# Reshaping a minibinder for a Lysobacter CBS domain-containing protein

The target, a CBS domain-containing protein from Lysobacter: MRMLGIRPPEDSTMRIGDICTSDVACISPRATVQEAAAAMQRCHVGALVVIVDPERRPIGVVTDRDIVLKVVAKGINAQAMSVANVMSTGVVTCKETHEIFDAIDRMKKSGIRRLPVTREDGKLVGVVAADDILRAVTSQLHGLSDAMLQEQMREMRLAAGMDA

The starting minibinder: SDYDDDDRFSDKFESALQRIKRLLKQAREYGDPAIKKYLKRFAKVLINLFGVDDDDDSDDDDDEIEERLDRLLRKFKKKQ

Folding the sequences together gives this model.
């Protein structure tokens, strides 16, 4: 007997734009390293996406490790060094229209756990991490589990003659 | 602490693996092709999210997916 009432997942539940986090800590390449460190402290993050305005296009990533190794360890004045001089370029991103598998593939090939997410025009709209993907899958599994449980309970009620 | 975040991810991941394995077993009995298709898709997402192997492929075989899930669960529990 087929299960009735079970709804398949929505197509949009597997797209990166639907699961990414829109609150992304960003900074200008013209900012000083000291300003970057302050932003990391204020936002409680270890990395910032470097963007160019007004397009908000990601061009790099700067991390607290970059600051430690490239500035502090070398005795360079953080007020005299720009983010552009310490950031990693060639940032790997994914599009909000991509599916979850595309993001996973990019994370694996690049060895990173977070990807900036852009629109087709390159504008930053969020970041997706492995935890976001896991949360999305878990939510879908919960819905399927509930639907299958409801069908089992309906079958038990029918077998016991409690309801038509 | 910062270590709690990694442990929480691992616990959530293992729980998701066990749940999908259980649901795949139940879906055999009910036989709804749409549910089975979605469960296989989510199984592949979890396998790829954790695993480093790029065995693409060929992945419509129910026995192969369940074997990959079992192997992943064994590896994951050993890291505890």
């Amino acid at each position: 007997m087929r299960m009735l009432g079970i709804r398949p997942p929505e197509d949009s539940t597997m797209r990166i734009g639907d699961i990414c986090t829109s609150d992304v800590a960003c900074i200008s390449p013209r900012a000083t390293v000291q300003e970057a460190a302050a932003a990391m402290q204020r936002c409680h993050v270890g990395a910032l996406v470097v963007i160019v305005d007004p397009e908000r296009r990601p061009i790099g990533v700067v991390t607290d490790r970059d600051i430690v190794l490239k500035v502090v360890a070398k005795g360079i004045n953080a007020q005299a060094m720009s983010v552009a001089n310490v950031m990693s370029t060639g940032v790997v991103t994914c599009k909000e229209t991509h599916e979850i598998f595309d993001a996973i593939d990019r994370m694996k090939k690049s060895g990173i756990r977070r990807l900036p997410v852009t629109r087709e025009d390159g504008k930053l709209v969020g970041v997706v991490a492995a935890d976001d993907i896991l949360r999305a899958v878990t939510s879908q599994l919960h819905g399927l589990s509930d639907a299958m449980l409801q069908e089992q309970m309906r079958e038990m009620r029918l077998a016991a003659g409690m309801d038509a | 602490s910062d270590y709690d975040d990694d442990d929480r991810f691992s616990d959530k991941f293992e729980s998701a693996l066990q749940r999908i394995k259980r649901l795949l077993k139940q879906a055999r009995e009910y036989g709804d092709p749409a549910i089975k298709k979605y469960l296989k898709r989510f199984a592949k997402v979890l396998i790829n999210l954790f695993g480093v192997d790029d065995d693409d492929d060929s992945d419509d075989d129910d026995d192969e997916i369940e074997e990959r899930l079992d192997r992943l669960l064994r590896k994951f529990k050993k890291k505890q």

Nothing here was tested at the bench: every structure and every change in binding is a computed prediction.

## The two helices and their connecting loop

Q: Do I20→A and R41→K give the binder better affinity than the starting design has?

A: Yes, better predicted affinity. On the binder's first helix, I20 packs against target L141, which alanine only grazes. On the second, R41 pairs with target E99 and leans on F101, while lysine gives up that salt bridge and just brushes S12, T13 and F101. Binder I35 gains target A147, but other contacts fade, so the gain has no obvious source. This candidate becomes the current lead.

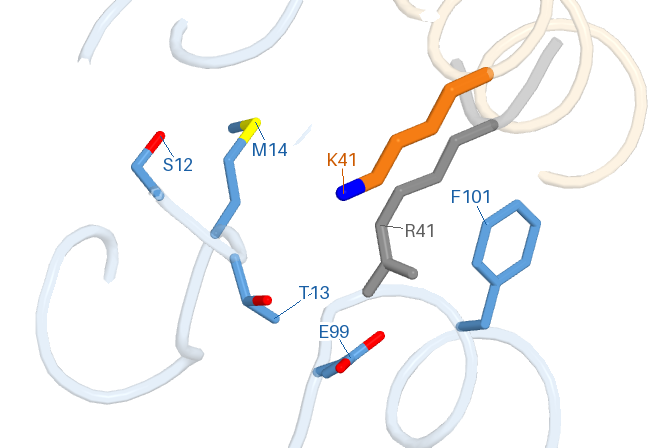
R41→K near target S12, T13, E99 and F101, with the old side chain gray, the new one orange and target residues blue. Here and below, any dashes link polar atoms that lie close in one sampled model; the description keeps to bonds found in a majority of the models.

Q: For binding, is D32→N with Y38→Q an upgrade or a downgrade?

A: A predicted upgrade. In the binder's loop, D32 hardly reaches target M3, whereas asparagine hydrogen-bonds to target E151. Removing a negative charge near that glutamate plausibly helps. On the second helix, glutamine keeps the tyrosine's contact with target L144 and drops P8. Neither replacement is tested alone, and both carry forward.

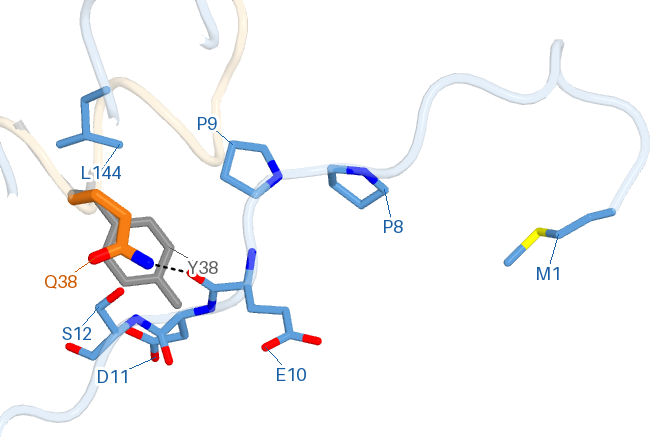
Y38→Q beside target P8, P9, E10 and L144.

## The patch around target L134 and V137

Q: Is D4→N with F13→Y worth ordering: does it bind better or worse than the current lead?

A: Neither; predicted binding is about the same. Binder position 4, in a loop, has no lasting target contact either way. On the first helix, tyrosine rests on target L134 just as phenylalanine does, with no evident partner for its hydroxyl. The current lead stays.

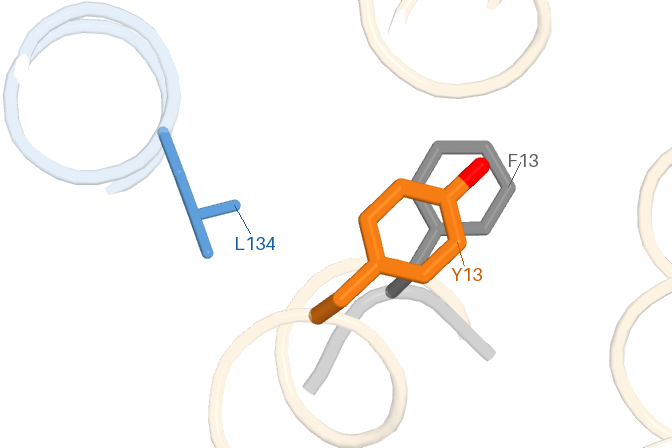
F13→Y against target L134.

Q: What's the verdict on K41→N, V45→Y and L49→W?

A: Unfavourable, with weaker predicted binding. All sit on the binder's second helix. Asparagine loses the hydrogen bond K41 makes to the target's S12 backbone in the current lead. V45 nestles among target I100, F101 and V137, but tyrosine keeps only F101. Tryptophan retains L49's hydrophobic partners and adds target K108. The tyrosine may be too big for its niche, though it cannot be singled out. None is kept.

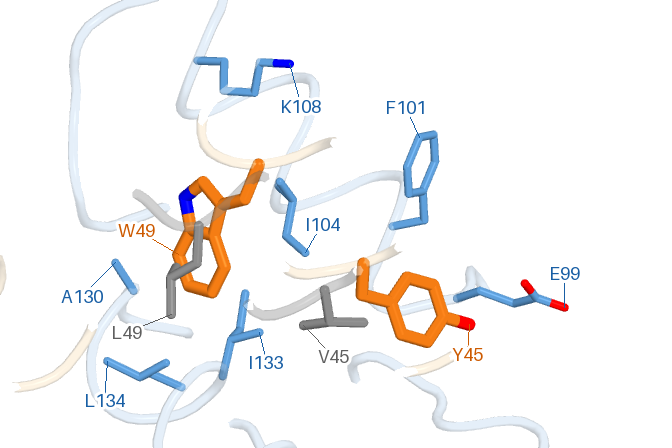
L49→W and V45→Y with target F101, I104, K108, A130, I133 and L134.

Q: Rank F9→Y plus D54→N against the current lead: which binds more strongly?

A: Neither; they look equivalent in the model. Binder F9, on the first helix, lies against target R113, A130, D131 and L134, and tyrosine holds none of them steadily. In a binder loop, asparagine loses D54's faint touch on target K108. Why those losses cost so little is unclear. The current lead stands.

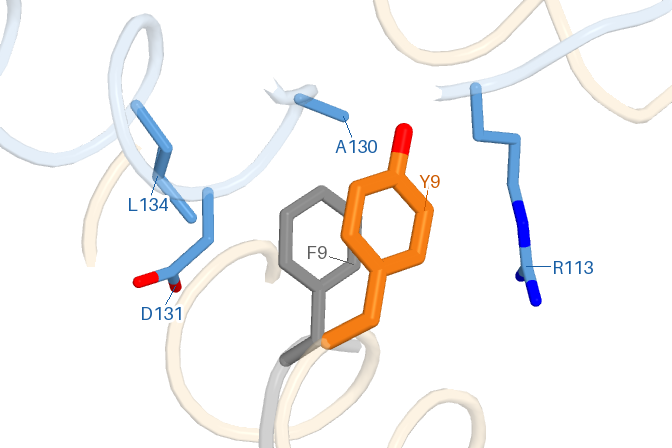
F9→Y near target R113, A130, D131 and L134.

Q: Do L46→W and D54→W improve affinity over the current lead?

A: No, predicted affinity is far poorer. The model cannot place this binder reliably, so there are no new contacts to read. L46, on the binder's second helix, normally sits against target V137, while D54 is peripheral and has already tolerated asparagine. Crowding at position 46 is the likelier cause. Both replacements are dropped.

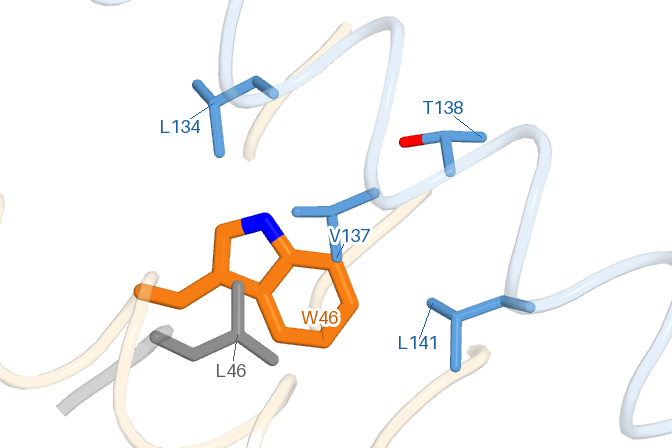
L46→W with target L134, V137, T138 and L141.

Q: Is the candidate with Y30→R and V45→I an upgrade or a downgrade?

A: Neither; a sideways move in predicted binding. On the binder's first helix, Y30 packs against target Q152, while arginine only skims Q152 and E155. Isoleucine keeps valine's partners, target I100, F101 and V137, so an extra carbon seems to fit there. Binder A20 also settles onto target L141. The current lead is unchanged.

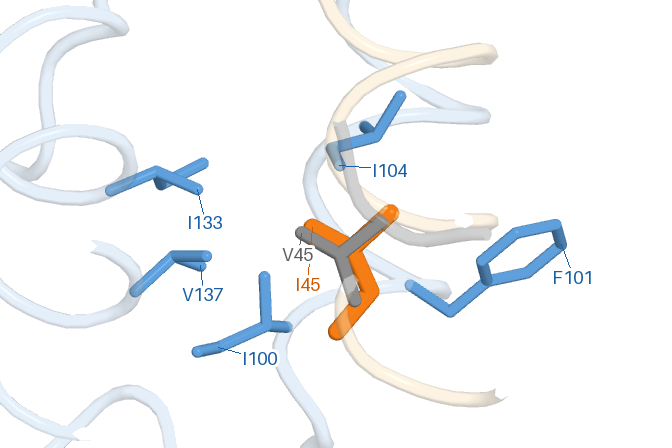
V45→I among target I100, F101, I104 and V137.

Q: Would an order for F9→Y with A16→F deliver better or worse binding?

A: Worse; predicted binding drops steeply, and no dependable complex emerges. Binder A16, on the first helix, lightly touches target L134, T138 and L141. Since F9→Y was tolerated earlier, suspicion falls on the new phenylalanine, whose ring may not fit between the two proteins. The candidate is set aside.

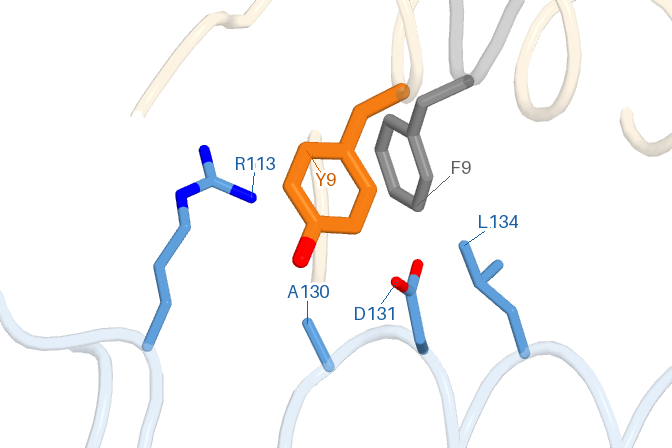
F9→Y with target R113, A130, D131 and L134.

## The rim and the hydrophobic face

Q: What's the verdict on N32→R and K41→H?

A: Neutral, with predicted binding essentially unchanged. In the binder's loop, arginine turns the hydrogen bond with target E151 into a salt bridge. Histidine trades K41's bond to the target's S12 backbone for packing on F101. Exposed charge pairs compete with water, which may be why this one brings no net benefit. Neither replacement is adopted.

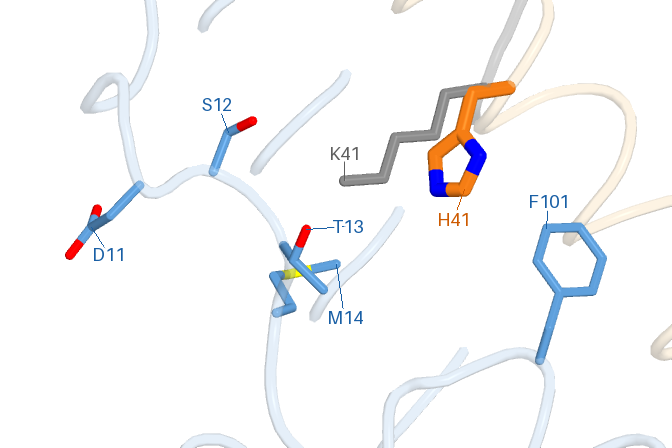
K41→H near target S12, T13, M14 and F101.

Q: Rank F13→L, Y30→R and V45→I together against the current lead: which binds more strongly?

A: The candidate appears stronger in the model. Binder L13 packs on target L134 as F13 does, and I45 keeps valine's partners. R30 leaves target Q152 for a salt bridge with E155. Because Y30→R and V45→I were neutral as a pair, F13→L seems to tip the balance in their company. Perhaps the smaller leucine lets the helix seat better, though its own contact does not show this. All three enter the current lead.

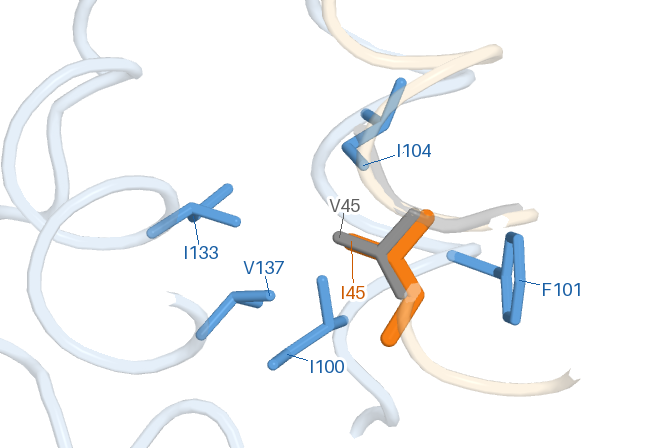
V45→I beside target I100, F101, I133 and V137.

Q: Do D6→Q, I35→A and F42→L raise affinity above the current lead's?

A: No, predicted affinity is about equal. On the binder's first helix, glutamine reduces D6's salt bridge with target R113 to a glancing touch. On the second, alanine keeps target M148 but loses P9 and A147. Leucine at 42 holds target V137 and Q140, exchanging M14 and L144 for L141. These sites appear to tolerate trimming, but the current lead stays.

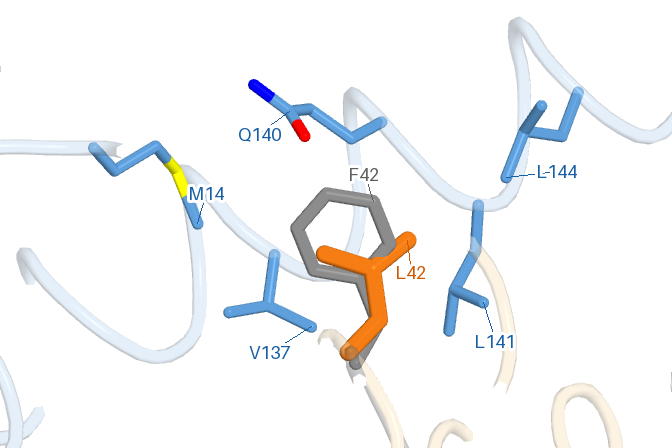
F42→L with target M14, V137, Q140, L141 and L144.

## The charged edge near target R113

Q: Is D6→Q with D56→Y an upgrade or a downgrade?

A: Neither, according to the prediction. Binder Q6 loses hold of target R113, and the salt bridge from binder K12 to target D131 also disappears. Loop position 56 has no steady target contact with either residue. These charge pairs seem to contribute little, and nothing carries forward.

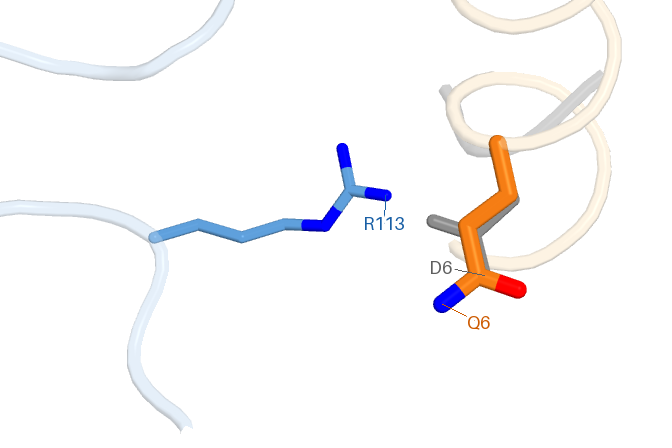
D6→Q near target R113.

## Along the target helix from V137 to Q152

Q: Before ordering S15→E with R19→H, should we expect better or worse binding?

A: Neither; expect about the same. Both are on the binder's first helix, where position 15 stays clear of the target. Histidine packs against target L141 and H142, which R19 only grazes, but binder K12 loses its bridge to target D131. The changes may offset each other or simply be minor. The current lead holds.

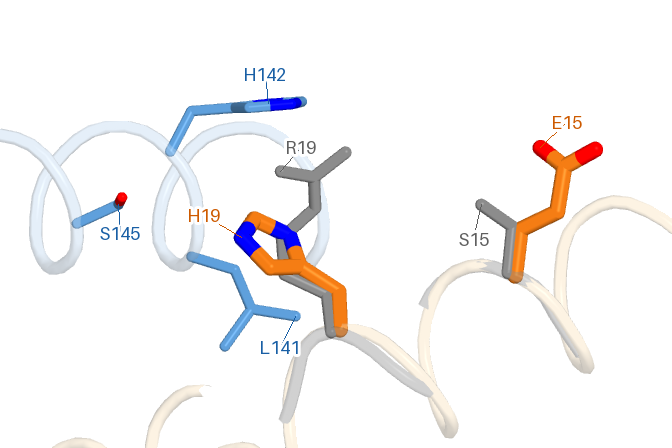
R19→H and S15→E near target L141, H142 and S145.

Q: What's the verdict on A20→F and L46→R?

A: Very unfavourable: predicted binding is far weaker, with no trustworthy docking. In the current lead, binder A20 rests on target L141 and binder L46 on V137. Phenylalanine adds bulk, and arginine brings a long, charged side chain to a greasy surface. Either could be responsible, though both candidates that replace L46 fare very badly. Neither change is retained.

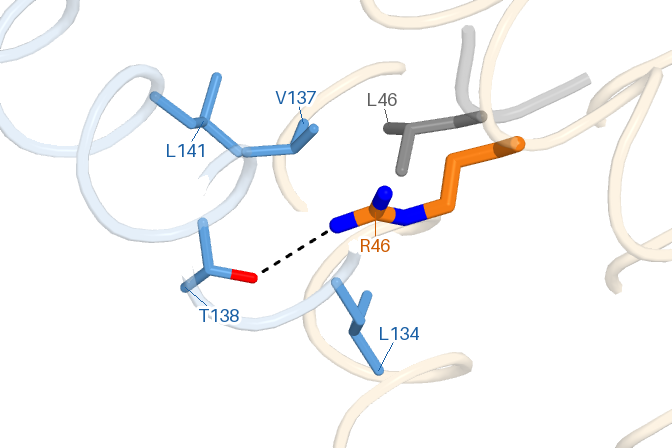
L46→R with target L134, V137, T138 and L141.

Q: Rank A16→N plus F42→M against the current lead: which binds more strongly?

A: Neither; their computed binding looks equivalent. Binder N16 hydrogen-bonds to target T138, which alanine barely reaches, suggesting room for a modest polar group. Flexible methionine covers much of binder F42's footprint, keeping target M14, V137 and Q140 while swapping L144 for L141. The current lead remains.

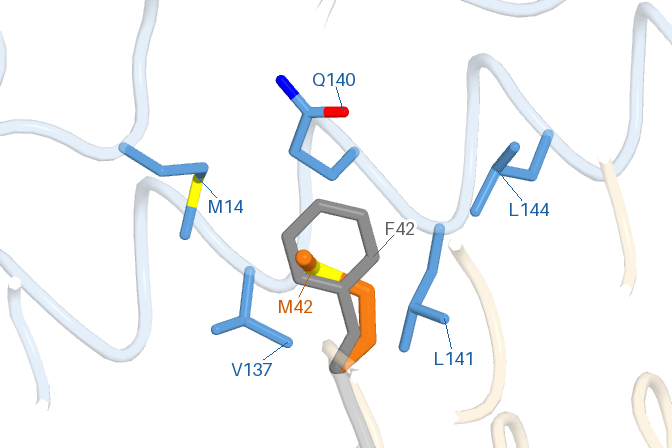
F42→M among target M14, V137, Q140, L141 and L144.

Q: Do D6→Q and I35→A give better affinity than the current lead has?

A: No, about equal predicted affinity. This time binder Q6 hydrogen-bonds to target R113 in place of the salt bridge, and A35 again keeps only target M148. Target L141 gains binder F42 and loses L23. The outcome matches the earlier candidate that also carried F42→L, so leucine at 42 seems roughly neutral too. The pair is not kept.

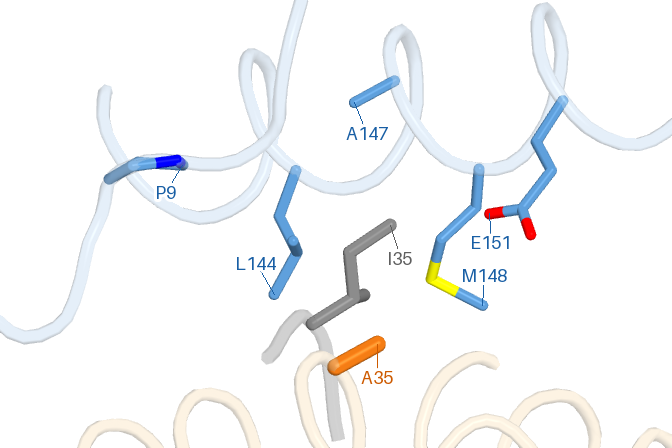
I35→A near target P9, A147 and M148.

Q: Is L23→W with Q26→R an upgrade or a downgrade?

A: A predicted downgrade. On the binder's first helix, L23 packs against target L141 and S145, while tryptophan keeps S145 and trades L141 for M148. Arginine, like Q26, only skims target M148, and adds a faint touch on Q152. Binder N48 also loses target F101. The bulky ring may disturb how the helices sit, but its effect is not isolated. Both are left out.

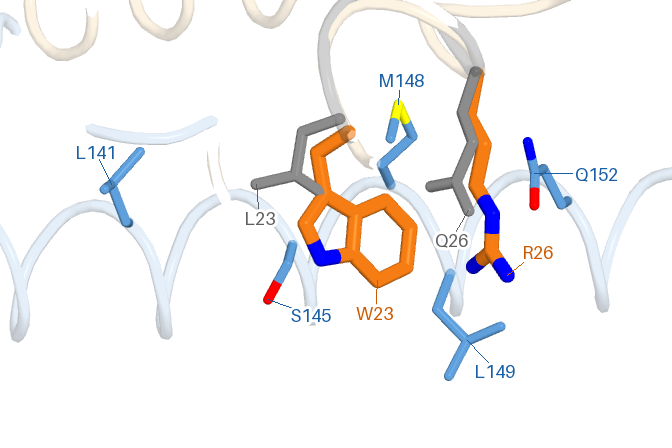
L23→W and Q26→R with target L141, S145, M148 and Q152.

## What this target wants from a binder

The best design carries F13→L, I20→A, Y30→R, D32→N, Y38→Q, R41→K and V45→I. It has a confidently modelled interface and far better predicted binding than the start.

Its sequence: SDYDDDDRFSDKLESALQRAKRLLKQARERGNPAIKKQLKKFAKILINLFGVDDDDDSDDDDDEIEERLDRLLRKFKKKQ

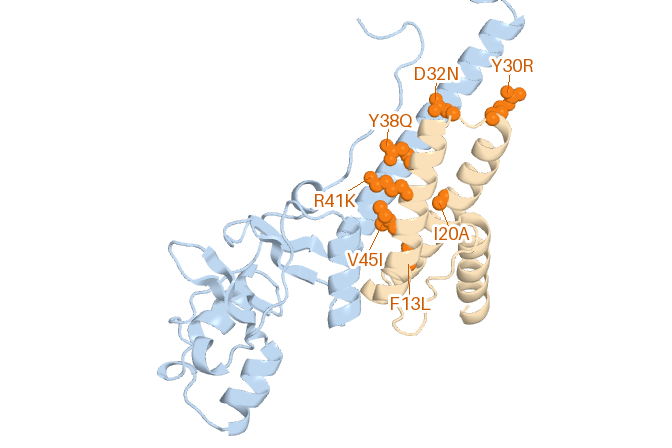
The final complex, with the target pale blue, the binder pale orange and side chains that differ from the start as orange spheres.

The predictions favor a hydrophobic face of moderately sized side chains. On the binder's second helix, I45 meets target I100, F101 and V137, L46 meets V137, and L49 meets I104, A130, I133 and L134. Position 42 accepts phenylalanine, leucine or methionine. On the first helix, F9 and L13 cover target L134, while A20 and L23 cover L141. Position 16 works as alanine or asparagine.

At the rim, the predictions favor a neutral or positive polar group at binder 32, facing target E151. They accommodate arginine at 30 opposite E155, and glutamine at 38 near E10 and L144. Individual salt bridges, such as those to target R113 and D131, appear dispensable.

The main thing to avoid is bulk in the packed face. Every candidate with weaker predicted binding puts a large aromatic residue at binder 16, 20, 23, 45, 46 or 49, and one also puts a charge at 46. Those replacements always come with others, so the pattern is firmer than the blame on any single position.